The target, a RidA family protein from Actinomycetota: MYLSGRTATDGDTDVLVGLGDIKAQTKQVLINLLAALELAGGTIDDIVRMRVYVTPPFSKELFAKIHEVRAEFFNKAHYPASTLVVVYQLAREGAMIEIDADAVIAQK

The starting binder, an antibody Fv: VH: QVQLVQSGAEVKKPGASVKLSCKASGYDFTSYRMNWVRQAPGQGLEWIGRINPKDGETSYAQKFQGRATLTADESTSTAYMELSSLRSEDTAVYFCARWYSPSDETARAYWGQGTLVTVSS VL: DIQMTQSPSSLSASVGDRVTITCRASQSNRHLINWYQQKPGKAPKLLIYALSDLASGVPSRFSGSGSGTDFTLTISSLQPEDFATYYCQQDGVLSSTFGQGTKVEIK

The two are predicted to dock like this:
């Protein structure tokens, strides 16, 4: 299963959550990915790879904040492969981070 | 201000149905899902299901699938919960609730006052 | 449906005590964990949403944490108004589940 990129929108209102707040945006992006997995019959353990797209400015401190949030979501035994890149701009106004993912979901 | 006002107490016999209402005010009714939760006397909270008033999409706890029916009327900003084939175990206070929304500044959940449904022979 | 197993079912504590309540989910990686406080005759009040975020007006003595399947509500210094029943909740797109509750009583 290929999960398309998510930004920090509220799934009901389509409003961007956490303007200017990378930790709040990262949390909402991961919540949105979990929602998509649930609808497909999967869980966060089914994610095998993720790609993280961030806007400038990027720093070691920004990375640490993103990782702090991701560590709350993933089991250390099942951490997915991950690539983070800095991009010039994301399509959603105010978005600082976007994440897509690949998942392997067992048939139920 | 957000308010959820529920219909009055009901007394029913086993095998009957009950339909409860929850009138919402102070927010855009179609922008938020409405949840239904019950609590039997001296017991914990039990999620029944929820409805998206925008399109009528519903989901139910497995226990209530086939017995509970959730509906919403946009024109009156009112959500409804119908429970069929009532048993004494269905005696409880029934709540409607709007969960927190991450886009909402207040970061609050809103609950109705609850409706007591008593099922006795 | 996901099961939420909450412990202890009740506890007695004194004002000023640190109180810890735990909740275990039947599936790992559900991070939409909320905590509610309920007093007799009242509707539940949201304390913590999305694992660790404080709801509006909630004192900072309340905190939520956890990962995987194990989640904790902590009250760092119990106050007289904190005697209540507490519920964890897993909330997802398809379903939601509450723990069975923990009653916190004055010693």
């Amino acid at each position: 299963m290929y999960l398309s990129g998510r930004t920090a929108t509220d799934g009901d209102t389509d409003v961007l959550v956490g303007l200017g707040d990378i930790k709040a945006q990262t949390k909402q992006v991961l919540i949105n990915l979990l929602a998509a997995l649930e609808l497909a019959g999967g869980t966060i353990d089914d994610i095998v790879r993720m790609r993280v797209y961030v806007t400038p400015p990027f720093s070691k401190e920004l990375f640490a904040k993103i990782h702090e949030v991701r560590a709350e979501f993933f089991n250390k035994a099942h951490y997915p492969a991950s690539t983070l890149v800095v991009v010039y701009q994301l399509a959603r106004e105010g978005a600082m981070i976007e994440i897509d993912a690949d998942a392997v979901i067992a048939q139920k | 201000q957000v308010q959820l006002v529920q219909s009055g107490a009901e007394v029913k016999k086993p095998g009957a149905s009950v339909k409860l209402s929850c009138k919402a005010s102070g927010y855009d009714f179609t922008s938020y899902r409405m949840n239904w939760v019950r609590q039997a006397p001296g017991q914990g909270l039990e999620w029944i299901g929820r409805i998206n008033p925008k399109d009528g999409e519903t989901s139910y706890a497995q226990k209530f699938q086939g017995r509970a029916t959730l509906t919403a009327d946009e024109s009156t900003s009112t959500a409804y919960m119908e429970l069929s084939s009532l048993r004494s175990e269905d005696t409880a206070v029934y709540f409607c609730a709007r969960w927190y929304s991450p886009s909402d500044e207040t970061a609050r959940a809103y609950w109705g006052q609850g409706t007591l449904v008593t099922v006795s022979s | 449906d996901i099961q939420m197993t909450q412990s202890p079912s009740s506890l007695s504590a004194s004002v000023g005590d640190r109180v810890t309540i735990t909740c275990r989910a039947s599936q790992s990686n559900r991070h939409l964990i909320n905590w509610y406080q309920q007093k007799p005759g009242k509707a539940p009040k949201l304390l913590i949403y999305a694992l660790s975020d404080l709801a509006s007006g909630v004192p900072s003595r309340f905190s939520g944490s956890g990962s995987g399947t194990d989640f904790t509500l902590t009250i760092s210094s119990l106050q007289p108004e904190d005697f209540a029943t507490y519920y964890c909740q897993q909330d997802g797109v398809l379903s939601s589940t509450f723990g069975q509750g923990t009653k916190v009583e004055i010693k």

The site spans a loop region and a neighbouring helical surface of the target. VH takes the loop, meeting target D10, D12, T13, V15 and V17, mostly through CDR-H3. VL takes the helical surface, where hydrophobic target I31, A35 and L39 lie alongside charged K27 and E38. Binder residues carry a VH or VL label, unlabelled residues belong to the target, and numbering is sequential along each chain. All structures and binding effects here are model predictions, and experiments might show something different.

The first variant is VH S101F + VL S28R+L94Y, with the starting design as the baseline. VH S101 hydrogen-bonds to D10, VL S28 grazes T43 and D45, and VL L94 lies against E38 and L39 with a backbone hydrogen bond to E38. Introducing these mutations sharply decreases predicted affinity. No reliable pose emerges, so the new contacts are unknown. Phenylalanine cannot replace the serine's hydrogen bond, which may contribute, but the mutations cannot be judged separately.

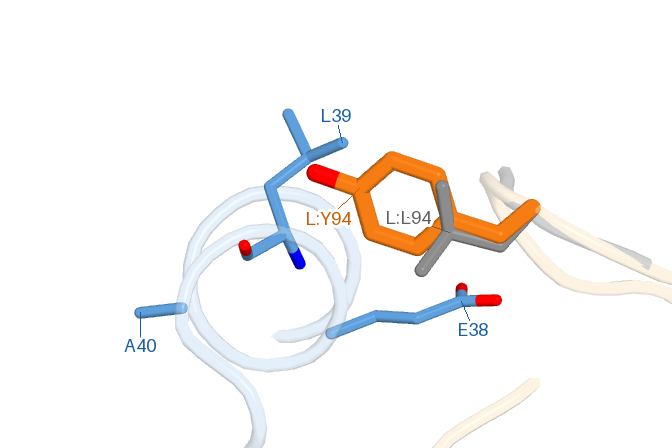
VL L94Y laid onto the baseline pose near target E38, L39 and A40, with the old side chain gray, the new one orange and target residues blue. In every panel, a dashed line is a polar contact in that particular model; only those that persist from model to model count as bonds in the text.

Next comes VH P102Y + VL Q27Y+N29Y. VH P102 nestles against D10, V17 and Q28, VL N29 touches I44 and hydrogen-bonds to D45, and VL Q27 has no lasting contact. According to the structural model, the variant greatly decreases binding. The binder cannot be placed with confidence. One possibility is that tyrosine fits poorly where the compact proline sits.

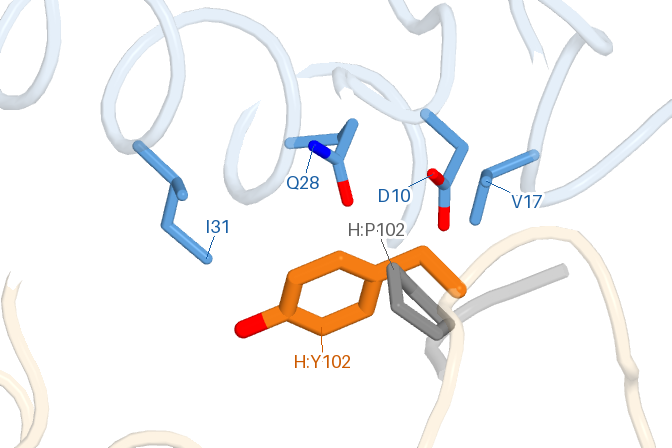
VH P102Y with target D10, V17, Q28 and I31.

VL L32I+S95Y alters a CDR-L1 leucine resting on I31 and a CDR-L3 serine that only brushes E38. Should the binder carry this pair, its predicted affinity holds roughly steady. VL I32 reaches F73 as well as I31, and VL Y95 makes a backbone hydrogen bond to E38. VL L51 and VL V93 also gain packing against F73 and E38, respectively. Extra contacts evidently need not bring a net benefit, and the baseline stays.

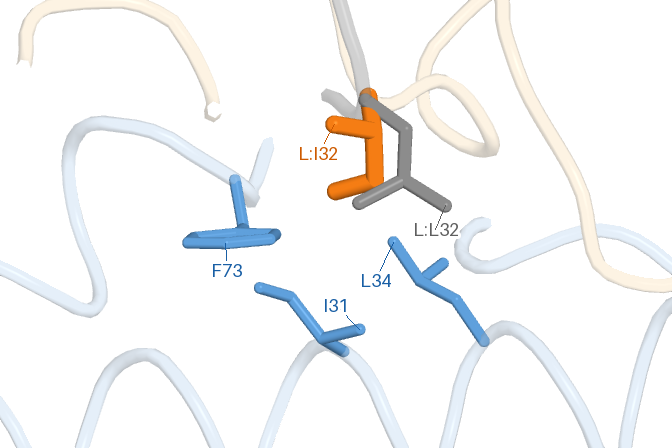
VL L32I with target I31, L34 and F73.

VL A50D+S95Y pairs the same CDR-L3 mutation with one in CDR-L2, where VL A50 makes a backbone hydrogen bond to K27. This is expected to weaken the complex. VL D50 keeps that bond and presses against K27 and I31, while VL Y95 again bonds to E38. The aspartate is the likelier culprit, since a charge beside hydrophobic I31 may be costly to strip of water, though it is never tested alone.

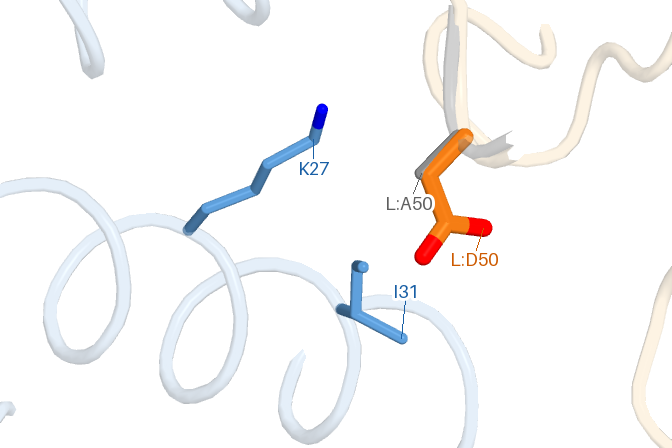
VL A50D with target K27 and I31.

VH P102I + VL S52W+V93N revisits the proline by D10, V17 and Q28. VL S52 skims K27 and E72, while VL V93 covers A35 and L39 and bonds to E38 through the backbone. Introducing the three mutations lowers modelled affinity a great deal. There is no dependable pose to inspect, but polar asparagine plausibly suits the hydrophobic patch less well than valine, and tryptophan may crowd its neighbours.

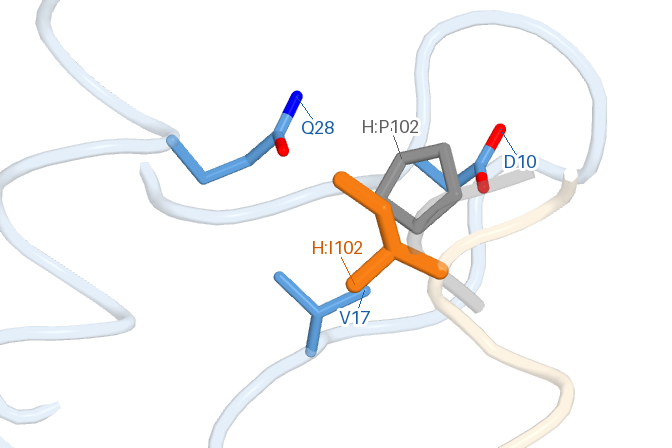
VH P102I with target D10, V17 and Q28.

VH R33L+S101N + VL D53P changes polar contacts: VH R33 forms a salt bridge with D12, VH S101 bonds to D10, and VL D53 pairs with K27. According to the model, binding decreases steeply, and the pose becomes uncertain. Neither leucine nor proline can form a salt bridge, so lost charge pairing on both chains is a reasonable explanation.

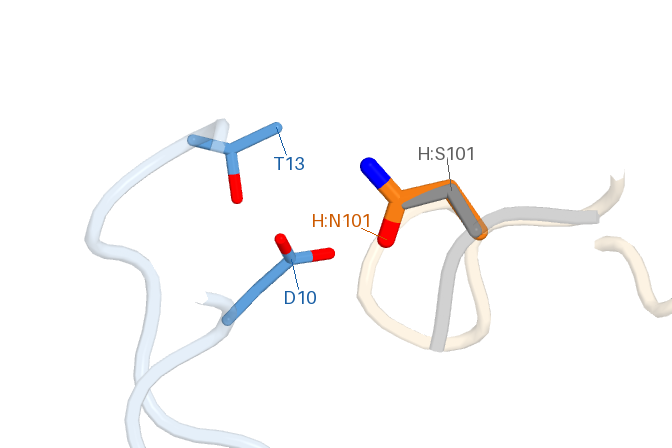
VH S101N laid onto the baseline pose near target D10 and T13.

VH D28T+Y32H lies in CDR-H1, where VH Y32 leans on T13 and VH D28 has no regular partner. The pair is expected to strengthen the complex, and it becomes the new baseline. Neither new residue touches the target consistently, so the contacts do not explain the gain.

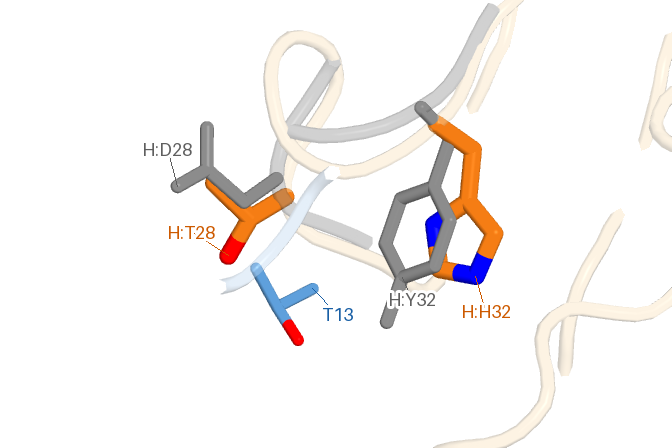
VH Y32H and VH D28T with target T13.

On this baseline, VH H32Y+W99F+P102A restores the tyrosine and alters CDR-H3. Of the old residues, only the proline holds steady contacts, with D10, V17 and Q28. Should the binder carry these mutations, its computed affinity falls a long way. VH A102 touches V17 and makes a backbone bond to D10, but loses the packing against D10 and Q28. VH S103 trades packing on V15 for T13, while VH Y32 and VH F99 have no stable contacts. Losing the proline ring probably loosens the loop's fit, although reversing the earlier mutation may also matter.

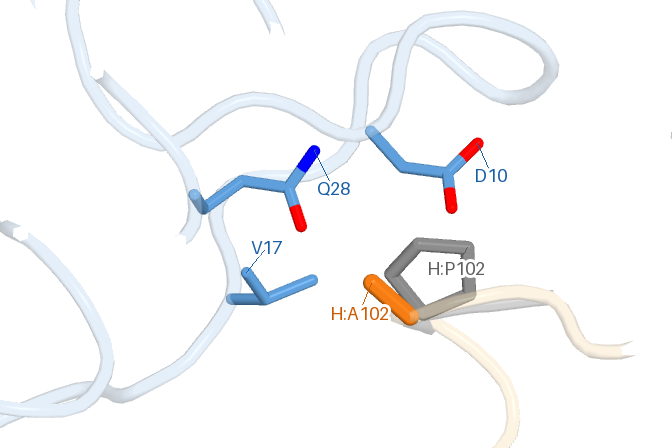
VH P102A with target D10, V17 and Q28.

VH S31D+W99F + VL S52N follows. VH S31 grazes T13, VH W99 has no persistent contact, and VL S52 now hydrogen-bonds to K27 and E72. Introducing this set increases predicted affinity, and all three mutations are carried forward. VH D31 settles against T13, VL N52 keeps both partners, and VH F99 gains none. Closer contact with T13 may help, as may an amide that can accept a hydrogen bond from lysine and donate one to glutamate.

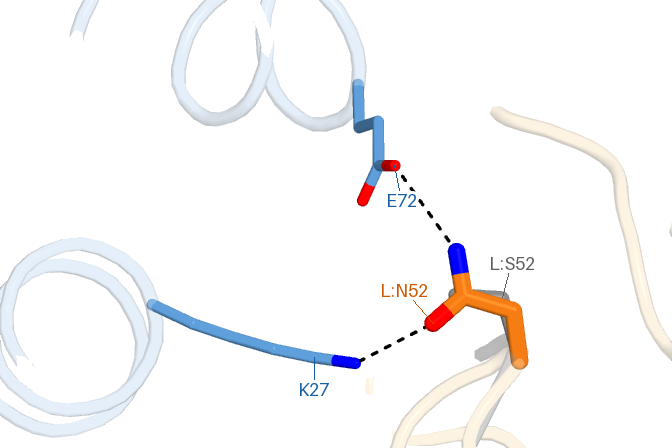
VL S52N with target K27 and E72.

VH E57G+E105Y+T106N changes CDR-H2 and CDR-H3 residues that have no sustained contact with the target. According to the model, it leaves binding essentially unaffected, so it is not kept. The replacements make no steady contacts either, which is consistent with their having little net effect.

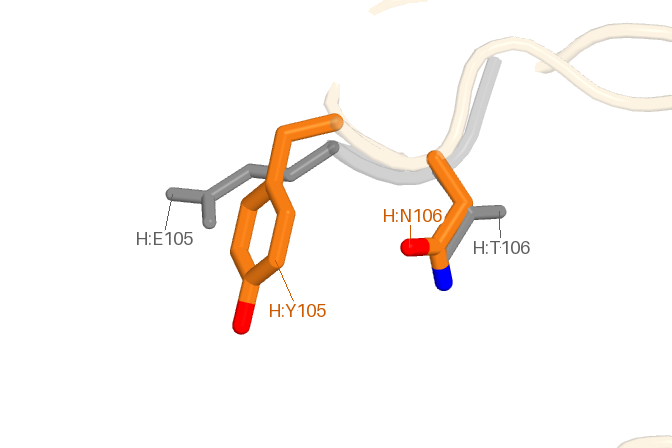
VH E105Y and VH T106N, with no target residue close enough to draw.

In VL S28A+G92S, the old serine lightly touches D45 and the glycine just reaches E38. The pair is expected to leave the complex about as stable as before, and the baseline stands. VL A28 still brushes D45, VL S92 hydrogen-bonds to E38, and VL V93 adds packing there. The new bond may merely replace one that the glutamate would make with water.

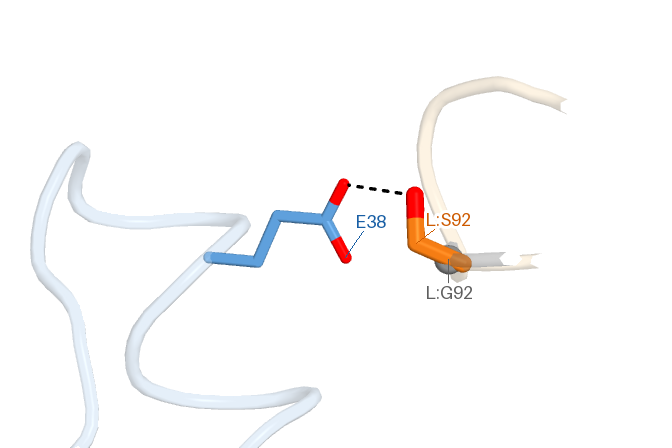
VL G92S with target E38.

VH D31Y + VL N29L+N52K returns to two recently changed positions. VH D31 rests on T13, VL N52 bonds to K27 and E72, and VL N29 now lies against T43. With these mutations, the binder's predicted affinity falls. VH Y31 still meets T13, but VL L29 loses contact, and VL K52 forms a salt bridge with E72 while giving up K27. VL R30 gains packing on L34 and I44 and a salt bridge with D45. Repulsion between the new lysine and K27, or a rearranged CDR-L1, may outweigh these additions.

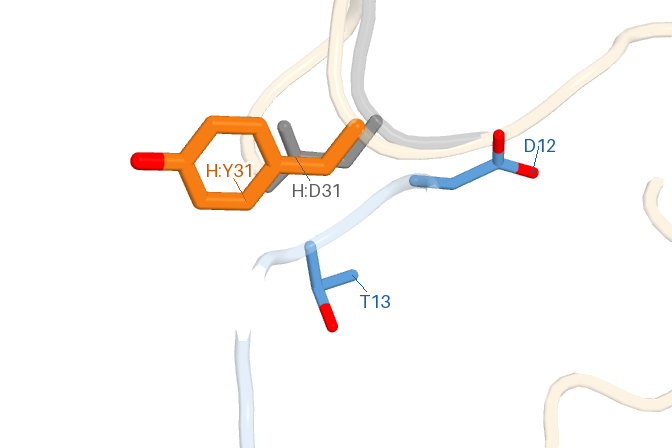
VH D31Y with target D12 and T13.

VH S101H + VL G92D+S95D replaces the serine bonded to D10 and two residues at the fringe of E38. According to the model, it decreases binding severely. No trustworthy pose is available, but two added carboxylates near E38 could repel it, and histidine may be too large for the serine's place.

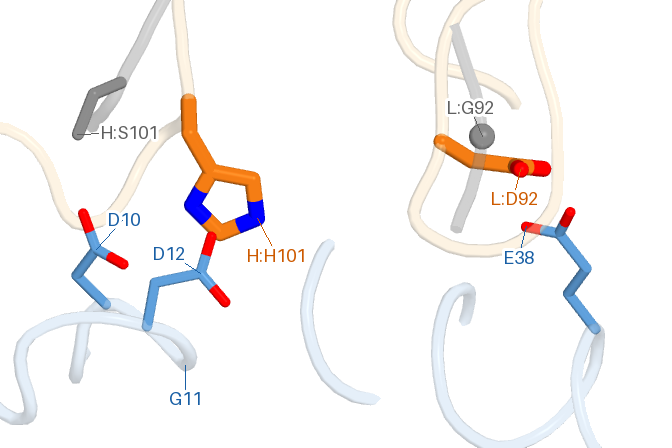
VH S101H and VL G92D laid onto the baseline pose near target D10, G11, D12 and E38.

VH E57G+T106N+A107I retries two earlier mutations with a different third, all at positions without steady target contacts. This is expected to strengthen the complex, and the variant becomes the baseline. The new residues make no lasting contacts themselves, but VH P102 firms up the packing on V17 seen earlier. An indirect effect on the shape of CDR-H3 is possible. VH A107I cannot take sole credit, because the earlier combination also contains VH E105Y.

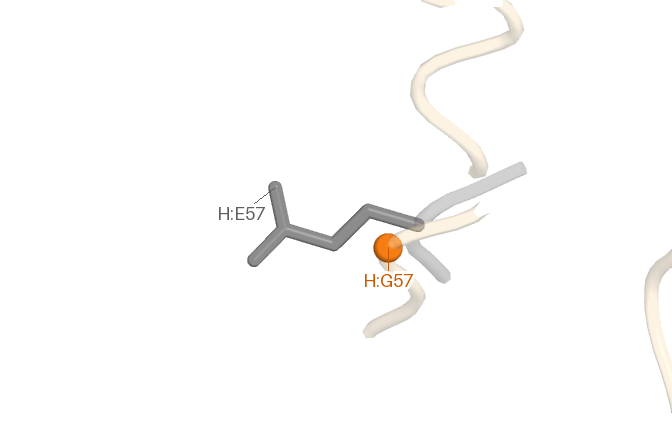
VH E57G, with no target residue close enough to draw.

VH P102I + VL L94W alters the proline against D10, V17 and Q28 and the leucine against E38 and L39. Should the binder carry both mutations, its modelled affinity drops. Each new side chain keeps the same packing partners, and VL V93 adds contact with E38. VL W94 hydrogen-bonds to the backbone of E38, replacing the leucine's backbone bond. The contacts explain little here, so the cost may lie in lost proline rigidity or in the bulk of tryptophan.

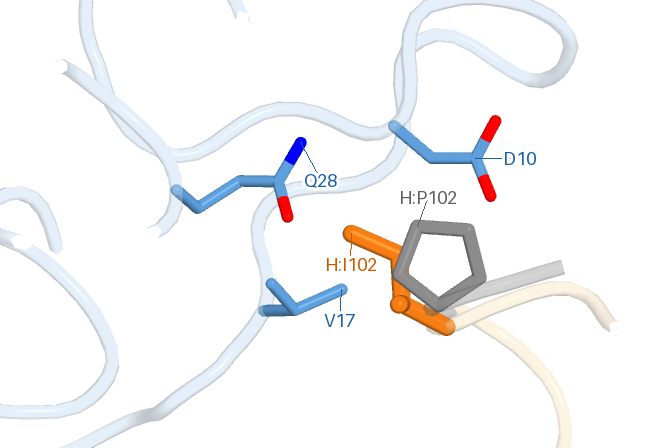
VH P102I with target D10, V17 and Q28.

In VL R30V+H31Y+L94K, the old arginine bonds to the backbone of E72. The histidine lies against K27, E72 and F73 and also bonds to E72, while the leucine holds E38 and L39. Introducing these mutations leaves predicted affinity about the same, and they are not kept. VL V30 loses contact, VL Y31 turns to L34, A35 and E38 with a hydrogen bond to E38, and VL K94 keeps E38 but loses L39. VL N29 picks up T43. The gains and losses may roughly cancel.

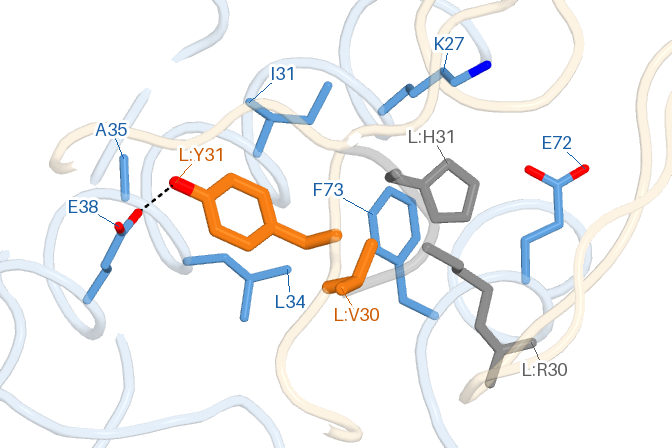
VL H31Y and VL R30V with target K27, I31, L34, A35, E38, E72 and F73.

The best design overall carries VH D28T+S31D+Y32H+E57G+W99F+T106N+A107I + VL S52N. It is predicted to bind far better than the start, and its interface is modelled with confidence.

Its sequence: VH: QVQLVQSGAEVKKPGASVKLSCKASGYTFTDHRMNWVRQAPGQGLEWIGRINPKDGGTSYAQKFQGRATLTADESTSTAYMELSSLRSEDTAVYFCARFYSPSDENIRAYWGQGTLVTVSS VL: DIQMTQSPSSLSASVGDRVTITCRASQSNRHLINWYQQKPGKAPKLLIYALNDLASGVPSRFSGSGSGTDFTLTISSLQPEDFATYYCQQDGVLSSTFGQGTKVEIK

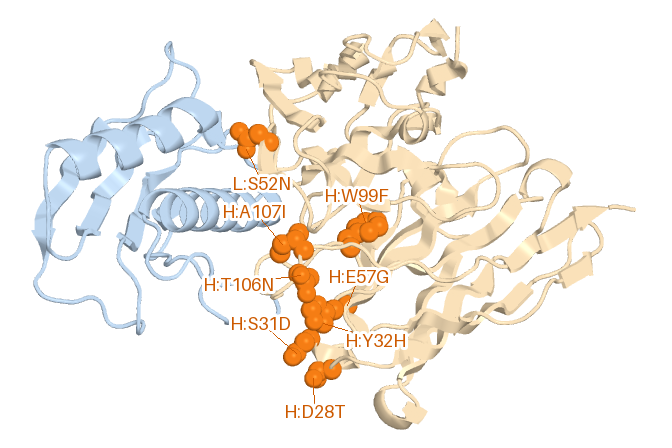
The final complex, with the target pale blue, the binder pale orange and side chains that differ from the start shown as orange spheres.

At the target's acidic loop, the predictions favor a compact CDR-H3 tip. VH S101 and VH S103 offer small hydroxyl side chains to D10, the latter also to T13, and VH P102 fits against D10, V17 and Q28. Basic residues suit D12, which forms a salt bridge with VH R33 and accepts a hydrogen bond to its backbone from VH K54.

On the helical surface, they favor aliphatic VL V93 and VL L94 over the A35 and L39 patch, with backbone bonds to E38. K27 is served by small VL A50, neutral polar VL N52 and acidic VL D53. VL R30 and VL H31 engage E72, although a different arrangement there fares about equally well.

The predictions argue against replacing VH P102, enlarging VH S101, removing the salt bridges, or adding acidic residues beside I31 or E38, with the caveat that each is tested only alongside other mutations. They favor keeping these central contacts and varying the residues around them, since that is where every predicted gain arises.